A helical surface gives a binder few pockets to grip. The site considered here runs across the helices of a flagellar protein, where greasy side chains lie beside acids and small hydroxyls. A binder has to cover the greasy part with well-fitted nonpolar groups and still give the polar neighbors something to pair with.

The target is FliT from Rhodospirillales, and the stretch shown may be one domain of it. FliT proteins are known as chaperones in flagellar assembly.

Target, FliT: MTNLAQVTESARDLRHKIRRGIEAAEKGDVIDLLPVQAEVDSLCAALAALPKDESDAVQSDVIGLVEELSTLSDKLNQGLVIIRNELKDLSERQRAVSAYGKAP

The binder is a nanobody, a single antibody domain that makes contact mainly through three loops, CDR1, CDR2 and CDR3. Its residues are numbered straight along the chain, not by an antibody scheme.

Starting nanobody: QVQLQESGGGLVQAGGSLRLSCAASGSLFWLSRMGWYRQAPGKQRELLASISPSGRTKYADSVKDRFTISRDNAKNTVYLQINSLKPEDTAVYYCNSETLVSGLTFETYWGQGTQVTVSS

A model of the two together, with the target as the first chain:
């Protein structure tokens, strides 16, 4: 069931998907992260099943993956802060327009 | 479940040095981003230094020439070397861990802190 070559390939494929996700987040594009979440969970399960010497062999790939996931998470959180501030500004403008229209 | 235990604090004279340690329990320490913070009475908690799983470090400008963060993955421990200490460095020092727990979810775990007191 566990296979070092398959785990290594999966980690590298997932890193490519995450890098594309980082680029999309930087552009403000909409991204579907459900497949990434599922693939990360599957990879973590496969890593836990590897013998220690095989787990050590993929260590640099896994470290790279986790650092890229952290970067993606940071980009998404920055986007959420921007969106929250824009929604707050929109809400404040909506109240001002409504009050202004009552006393034209 | 990650538990963190800081040690190495104490009373030290100005100009002195301390080495703080943070021992982590649990597996996969080598995948966690580790950090050191401090909080003085009446002040907000301040990030001092962080170290990524690959060993890349970042420092707050206020401390970058005096503090050094390092990690020892074999011992599941992160260190903060704090040199040329000043009375304004007096604070409780905390370590934290940002650990991947599920998919894209990172959880932050905190230690209970260690007191550093710098006398003039």
């Amino acid at each position: 069931m566990t296979n070092l070559a398959q785990v290594t390939e999966s980690a590298r494929d997932l890193r490519h998907k995450i890098r594309r996700g980082i680029e999309a987040a930087e552009k403000g594009d909409v991204i579907d992260l459900l497949p990434v979440q599922a693939e990360v969970d599957s990879l973590c399960a496969a890593l836990a099943a590897l013998p220690k010497d095989e787990s050590d062999a993929v260590q640099s790939d896994v470290i790279g993956l986790v650092e890229e996931l952290s970067t993606l998470s940071d980009k998404l959180n920055q986007g959420l802060v921007i969106i929250r501030n824009e929604l707050k500004d929109l809400s404040e403008r909506q109240r001002a327009v409504s009050a202004y229209g009552k006393a034209p | 479940q990650v538990q963190l235990q800081e040690s190495g604090g104490g009373l030290v004279q100005a100009g002195g040095s301390l080495r703080l340690s943070c021992a982590a329990s649990g597996s996969l320490f080598w995948l966690s981003r580790m950090g050191w913070y401090r909080q003085a009475p009446g002040k907000q908690r301040e990030l001092l230094a962080s170290i990524s799983p690959s060993g890349r470090t970042k420092y707050a400008d206020s401390v970058k020439d005096r503090f050094t963060i390092s990690r020892d993955n074999a011992k599941n421990t992160v260190y903060l070397q704090i040199n040329s200490l000043k009375p304004e460095d007096t604070a409780v020092y905390y370590c934290n861990s940002e650990t991947l727990v599920s998919g894209l979810t990172f959880e932050t775990y905190w230690g209970q802190g260690t007191q550093v007191t710098v006398s003039s």

On the target, L33, V40, L47, A48, V62, I63, V66 and L69 supply most of the greasy surface. Q37, D41, Q59, E67, S70, S73 and D74 supply the polarity, and three of those are acids.

At the start, the binder's W30 and L31 in CDR1 covered target residues V62 and I63, while R33 hydrogen-bonded to S70. In CDR2, S52 and S54 bonded to E67, with P53 resting on I63 and E67. In CDR3, the backbone of G103 bonded to D41, L104 sat against L33, Q37 and L69, and F106 lay over V66, L69, S70 and S73.

Every structure and every outcome below was computed, not measured, so whether any of these designs really binds is unknown. Each round was compared with the running best.

## Round 1: S52→G and P53→L

Both mutations fell in CDR2. S52 hydrogen-bonded to the target's E67, and its neighbor P53 rested against I63 and E67. Glycine has no side chain to offer; leucine is greasy and more flexible than proline.

Predicted binding was reduced, and the running best stayed as it was. The model gave no reliable placement for either new residue. Losing the serine hydroxyl may have cost the bond to E67, but the round can't separate that from the loss of proline.

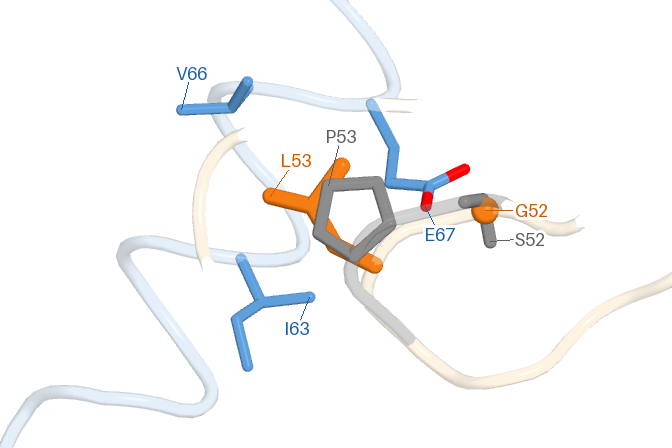
S52→G and P53→L near target residues I63, V66 and E67, with old side chains in gray, new ones in orange and the target in blue. The close-ups each come from a single predicted structure, whose polar contacts are dashed; only those that persist from model to model count as bonds in the text.

## Round 2: L28→F

L28 sits in CDR1 and had no steady contact with the target. Phenylalanine is larger, flat and aromatic.

Predicted binding was unchanged, so the mutation was not carried forward. F28 came only lightly against the target's L47 and A48. So slight a touch may simply have been too little to matter.

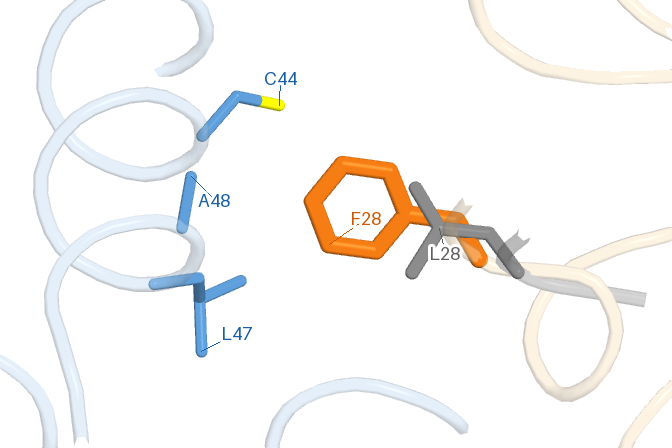
L28→F in CDR1, with target residues C44, L47 and A48.

## Round 3: V101→A

V101, in CDR3, also had no steady contact with the target. Alanine trims the side chain to a single methyl group.

Predicted binding was again unchanged, and V101 was kept. A101 made no steady contact either, which fits a position where side-chain size has little direct bearing on the interface.

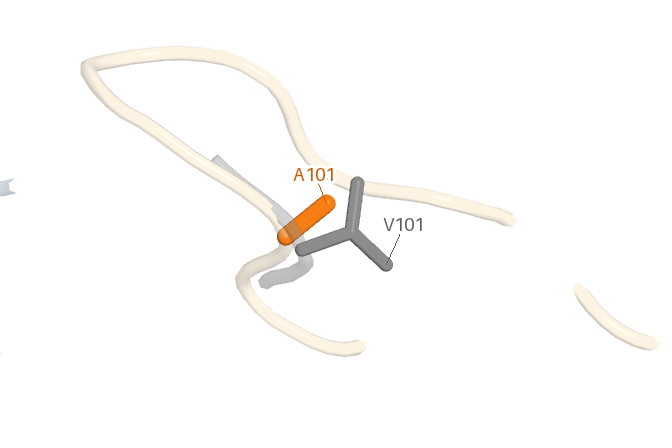
V101→A in CDR3, where no target residue is close enough to be drawn.

## Round 4: F106→A

F106 is a CDR3 residue whose ring covered V66 and L69 on the target, along with S70 and S73. Alanine is still nonpolar but far smaller.

Predicted binding was reduced, and F106 stayed. The model could not place A106 with confidence. The likely reason is lost bulk: a methyl group cannot cover the surface that a phenyl ring does.

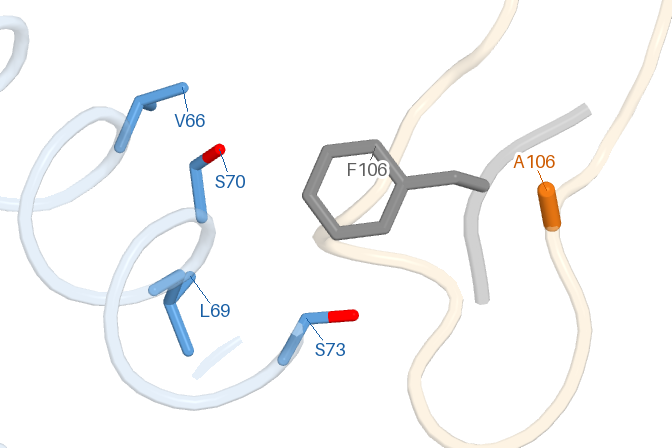
F106→A in CDR3, with target residues V66, L69, S70 and S73.

## Round 5: W30→D and F106→W

This round paired a CDR1 mutation with one in CDR3. W30 lay against the target's Q59, V62 and I63, and F106 still covered V66, L69, S70 and S73. Aspartate swaps a large ring for a small negative charge, while tryptophan keeps position 106 aromatic but makes it bigger.

Predicted binding was reduced, and neither mutation was kept. Neither new residue had a dependable position. A charged group is a poor match for V62 and I63, which may explain part of the loss, though the share due to W106 is unknown.

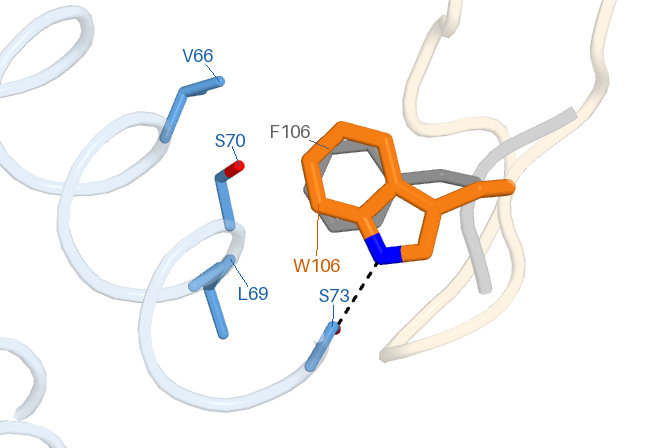
F106→W in CDR3, with target residues V66, L69, S70 and S73.

## Round 6: E98→R

E98, in CDR3, made no steady contact with the target. Arginine reverses its charge and is longer.

Predicted binding was improved, and R98 was carried forward into the running best. The new side chain hydrogen-bonded to S70 and formed a salt bridge with D74. Opposite charges attract, so a positive group beside this acid is the probable source of the gain.

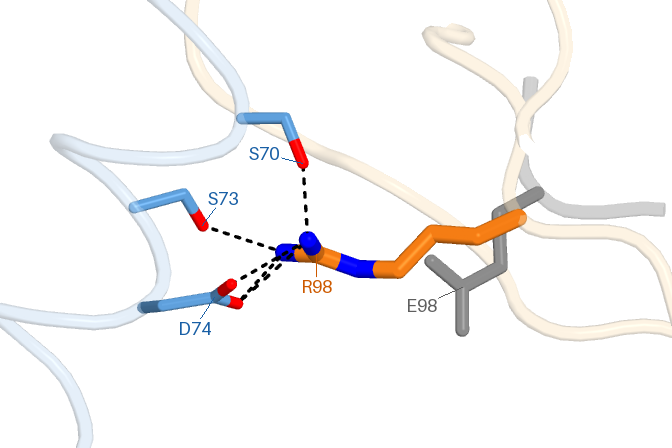
E98→R in CDR3, with target residues S70, S73 and D74.

## Round 7: R98→S and L104→H

Both mutations were in CDR3. R98 held S70 and D74, as just described, and L104 rested on the target's L33 and L69. Serine is short and uncharged; histidine is a more polar ring than leucine's plain hydrocarbon.

Predicted binding was greatly reduced, and the running best kept R98 and L104. Neither replacement was placed with confidence. Serine cannot form the salt bridge to D74, which may account for some of the drop, but the two mutations were never separated.

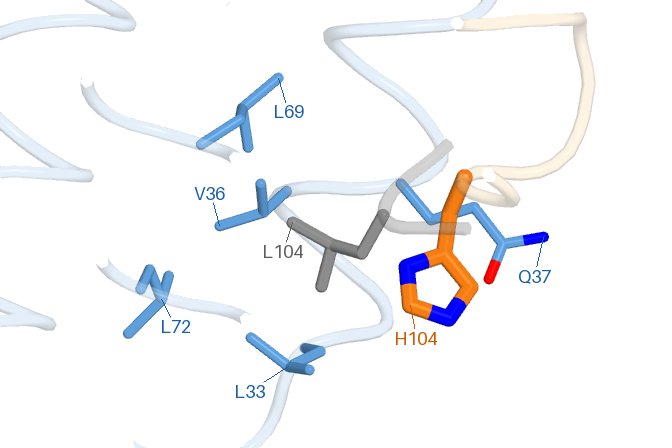
L104→H in CDR3, with target residues L33, V36, Q37, L69 and L72.

## Round 8: G103→L

G103 met the target through its backbone, which hydrogen-bonded to D41. Leucine puts a sizeable greasy side chain on this CDR3 position.

Predicted binding was reduced, and the glycine remained. L103 did find company, lying against L33, V36 and Q37, and the neighboring L104 gained contact with S73. The backbone bond to D41, however, was gone. The added greasy contact probably did not repay that loss.

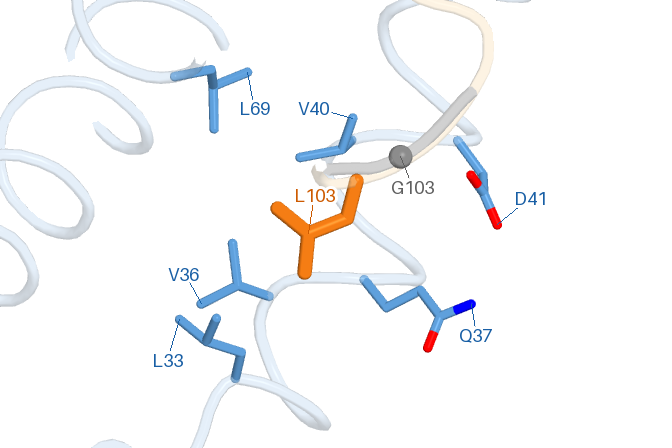
G103→L in CDR3, with target residues L33, V36, Q37, V40, D41 and L69.

## Round 9: S54→R and F106→H

S54, in CDR2, hydrogen-bonded to the target's E67 through both its backbone and its side chain. F106 covered V66, L69, S70 and S73. Arginine brings length and positive charge near an acid; histidine keeps a ring but a smaller, more polar one.

Predicted binding was greatly reduced, and both original residues stayed. The model was unsure where either new side chain would go. A more polar ring suits V66 and L69 less well, though R54 may share the blame.

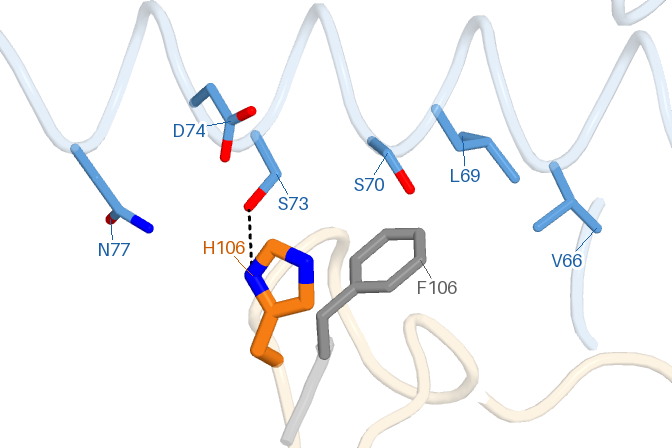
F106→H in CDR3, with target residues V66, L69, S70, S73, D74 and N77.

## Round 10: S54→W and G103→N

S54 again supplied its two kinds of bond to E67, and the backbone of G103 its bond to D41. Tryptophan is much larger than serine, and asparagine gives position 103 a polar side chain.

Predicted binding was greatly reduced, and neither mutation was kept. No trustworthy position emerged for W54 or N103. Bulk at a site held by a small serine is a plausible problem, but N103 changed at the same time.

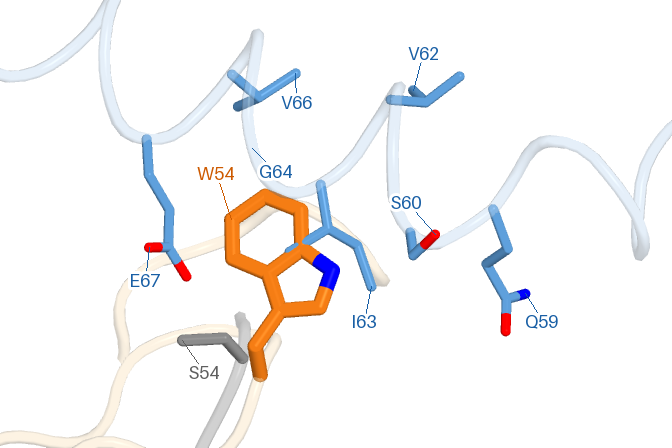
S54→W laid onto the earlier design's pose, with target residues Q59, S60, V62, I63, G64, V66 and E67.

## Round 11: G103→M

Here G103 changed alone, with its backbone bond to the target's D41 at stake. Methionine is long, flexible and nonpolar.

Predicted binding was greatly reduced, and G103 was retained. M103 could not be placed reliably. As with leucine, a side chain at this position may keep the backbone from sitting where glycine allows it to.

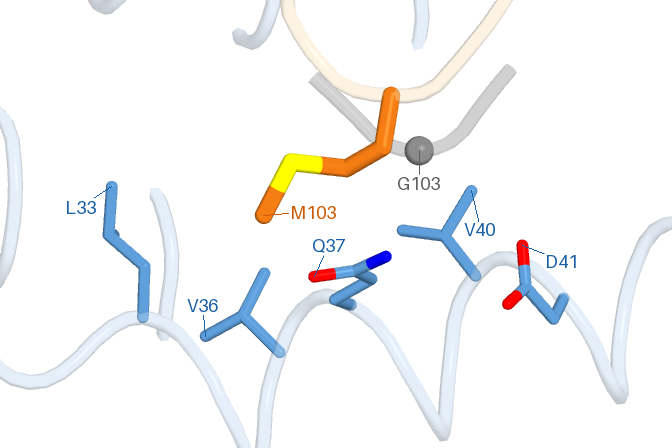
G103→M in CDR3, with target residues L33, V36, Q37, V40 and D41.

## Round 12: L28→F and W30→Y

Two CDR1 positions changed together. L28 had no steady target contact, and W30 covered Q59, V62 and I63. Phenylalanine adds an aromatic ring at 28; tyrosine is smaller than tryptophan and carries a hydroxyl.

Predicted binding was improved, and both mutations joined the running best. F28 now rested on A48, while Y30 kept Q59 and I63 but lost V62. L28→F had made no difference alone, before R98 was present, and W30→Y was not tested alone. The gain therefore belongs to the pair, perhaps through a better spread of rings across this surface.

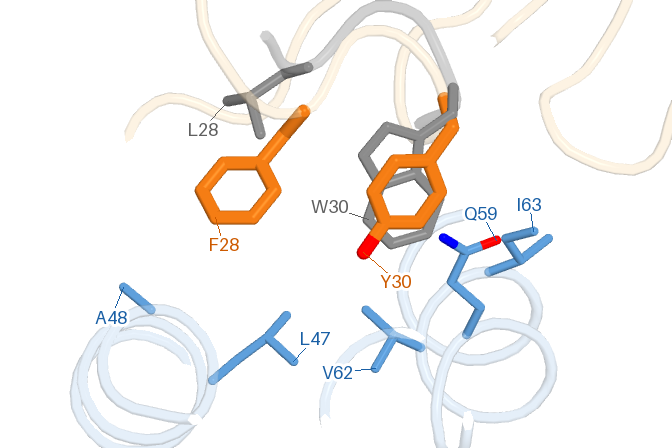
L28→F and W30→Y in CDR1, with target residues L47, A48, Q59, V62 and I63.

## Round 13: Y30→H

Y30 touched the target's Q59 and I63. Histidine is also a ring, but smaller and more polar.

Predicted binding was reduced, and Y30 stayed. H30 kept Q59 but lost I63. A polar ring probably makes a weaker partner for that isoleucine.

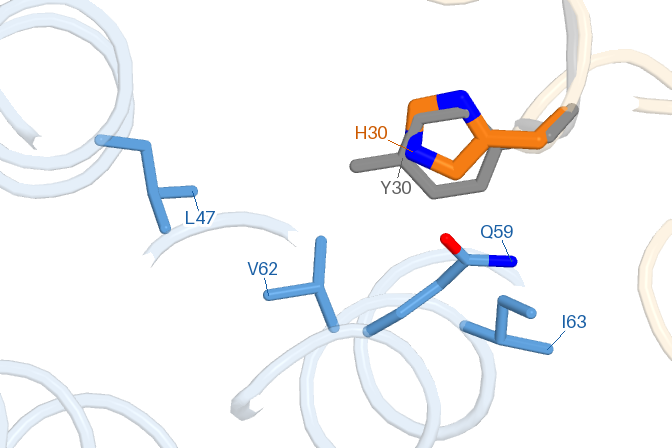
Y30→H in CDR1, with target residues L47, Q59, V62 and I63.

## Round 14: S54→T

S54 still bonded to E67 through backbone and side chain. Threonine keeps the hydroxyl and adds one methyl group.

Predicted binding was reduced, and the serine remained. T54 preserved both bonds and added contact with I63 and E67, but neighboring P53 lost its own contact with I63. The extra methyl may have crowded the proline aside.

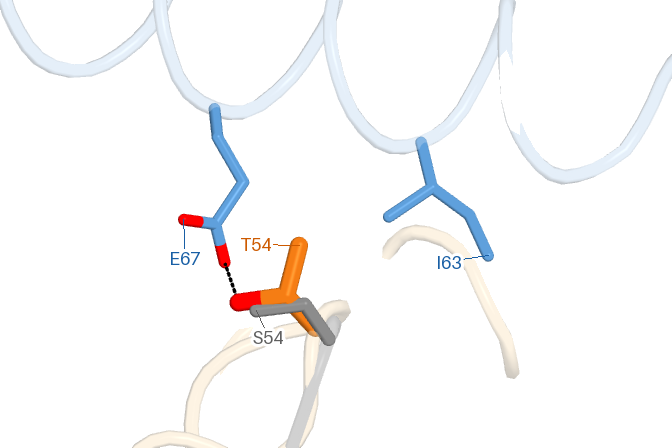
S54→T in CDR2, with target residues I63 and E67.

## Round 15: R33→K, S102→Y, L104→T and T105→L

Four mutations came together, one in CDR1 and three in CDR3. By now R33 only grazed D74, and S102 only grazed D41. L104 lay on L33, Q37, L69 and L72, with a backbone bond to S73. T105 had no steady contact.

Predicted binding was improved, and all four were carried forward. K33 touched nothing steadily. Y102 reached D41, C44 and A45, and its side chain bonded to the backbone of C44 and A45. T104 kept only a light touch on Q37, while L105 covered L33, Q37, V40 and L69. Nearby, L100 gained V40. Leucine at 105 seems to have taken over the greasy role of L104, but no single mutation can claim the gain.

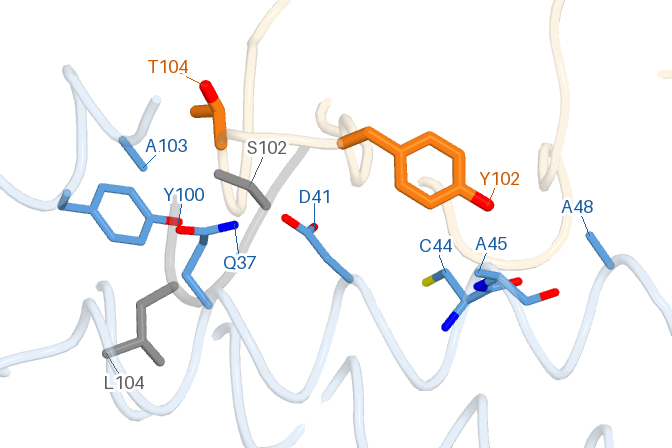
S102→Y and L104→T, with the old binder laid onto the new pose and target residues Q37, D41, C44, A45, A48, Y100 and A103.

## Round 16: T99→S and V101→A

Both positions are in CDR3. T99 had no steady target contact, and V101 only brushed D41. Each mutation trims a side chain slightly.

Predicted binding was improved, and both were carried forward. The contacts do not explain why. S99 still touched nothing steadily, A101 still brushed D41, L100 lost V40, and Y102 lost its contact and backbone bond at C44. V101→A alone had changed nothing in an earlier background, and T99→S was not isolated.

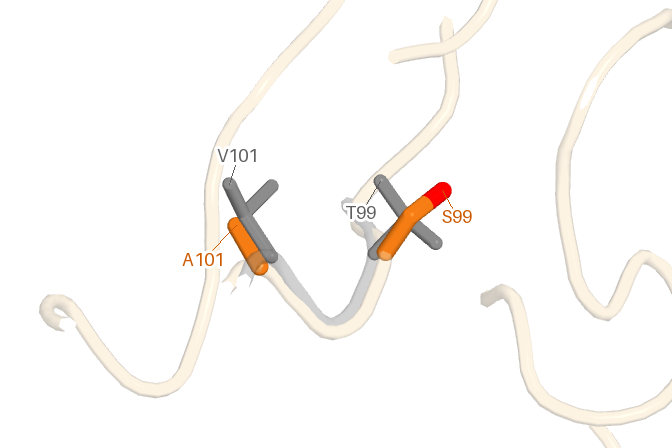
T99→S and V101→A in CDR3, where no target residue is close enough to be drawn.

## Round 17: L31→V and S54→K

L31, in CDR1, covered V62, I63 and V66. S54 touched E67 and bonded to it through backbone and side chain. Valine is a shorter greasy residue; lysine is long and positively charged.

Predicted binding was reduced, and neither mutation was kept. V31 held the same three target residues. K54 touched I63 and E67 and kept the backbone bond, but not the side-chain one. Y30 gained V62 and Y102 regained contacts around C44 and A45, while F28 lost A48. The missing serine bond may matter, though the round does not isolate it.

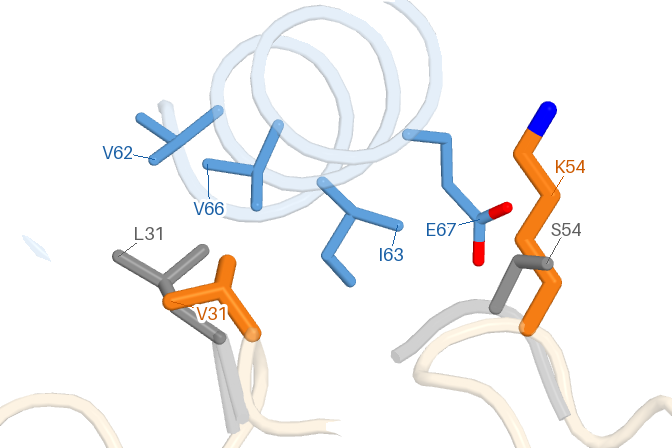
L31→V and S54→K, with target residues V62, I63, V66 and E67.

## Round 18: F106→L

F106 still covered V66, L69, S70 and S73. Leucine is greasy too, but branched instead of flat and aromatic.

Predicted binding was greatly reduced, and F106 stayed. L106 had no dependable placement. Greasiness alone was apparently not enough here; the ring itself seems to count.

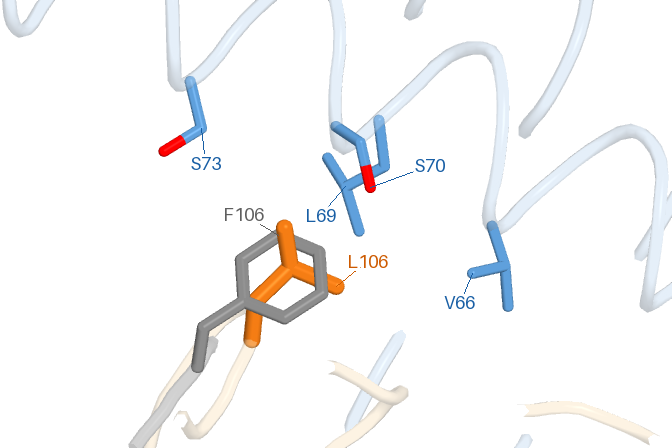
F106→L in CDR3, with target residues V66, L69, S70 and S73.

## Round 19: S54→K and L100→Y

S54 had its usual bonds to E67, and L100, in CDR3, rested on V66. Lysine brings length and positive charge, and tyrosine a larger ring with a hydroxyl.

Predicted binding was greatly reduced, and the running best was left unchanged. K54 kept its backbone bond and touched E67, but sat close to R15, another positive charge. Y100 reached V40 and C44 and bonded to D41. Elsewhere, F28 lost A48, R98 lost its bond to S73, and F106 lost S73. Charge repulsion at R15 may have contributed, but Y100 cannot be ruled out as a cause.

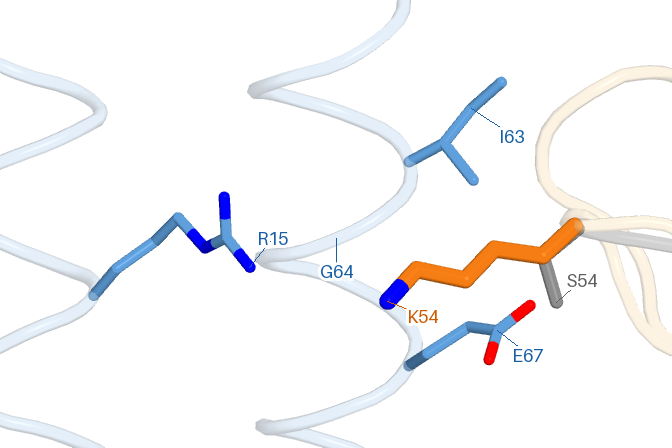
S54→K in CDR2, with target residues R15, I63, G64 and E67.

## The overall best

The best design was the one carried forward from round 16. It combines L28→F, W30→Y, R33→K, E98→R, T99→S, V101→A, S102→Y, L104→T and T105→L. Its predicted binding was greatly improved over the start, and its interface was modelled with confidence.

Final nanobody: QVQLQESGGGLVQAGGSLRLSCAASGSFFYLSKMGWYRQAPGKQRELLASISPSGRTKYADSVKDRFTISRDNAKNTVYLQINSLKPEDTAVYYCNSRSLAYGTLFETYWGQGTQVTVSS

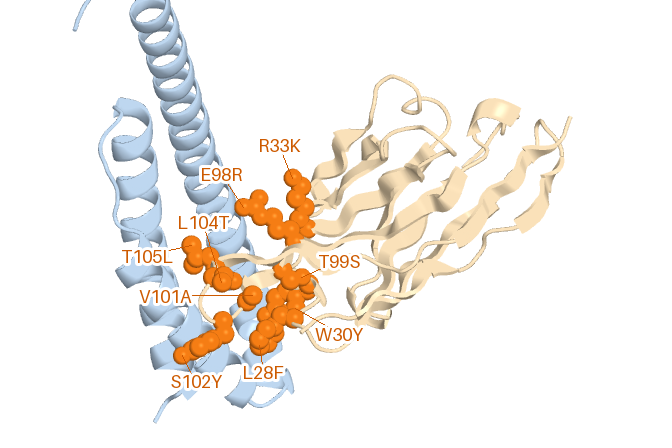
The whole final complex, with the target in pale blue, the binder in pale orange and the side chains that differ from the start as orange spheres.

## What this target wants from a binder

The predictions favor a phenylalanine at binder position 106, over the target's V66 and L69. Alanine and leucine each did worse there alone, and tryptophan and histidine did worse in company with other mutations. Nearby, position 98 favors a positive charge: arginine reaches D74 and the serines S70 and S73.

Position 103 favors glycine, whose backbone bonds to D41 and, in the final design, Q37. Leucine and methionine each lowered predicted binding there, and asparagine did so alongside another mutation. Next to it, leucine at 105 covers Q37, V40 and L69, with tyrosine at 102 near D41. That arrangement arrived as a group, so its parts are less certain.

In CDR2, the predictions favor a small serine at 54, bonded to E67. Even threonine was worse, and larger or charged residues fared poorly in every pairing. S52 and P53 are best left alone, though they were tested only together.

In CDR1, position 30 favors an aromatic residue that can touch both Q59 and I63. Tyrosine served well as part of a pair, histidine was worse, and aspartate was in a losing pair. Phenylalanine at 28 adds contact with L47 and A48, but its benefit appeared only alongside Y30. L31 covers V62, I63 and V66, and valine's effect there was never isolated.

The main things to avoid are polar or undersized groups over the greasy patch, side chains at 103, and bulk at 54. New contacts are also weak evidence by themselves: L103, T54 and Y100 all gained some in designs that were predicted to bind less well.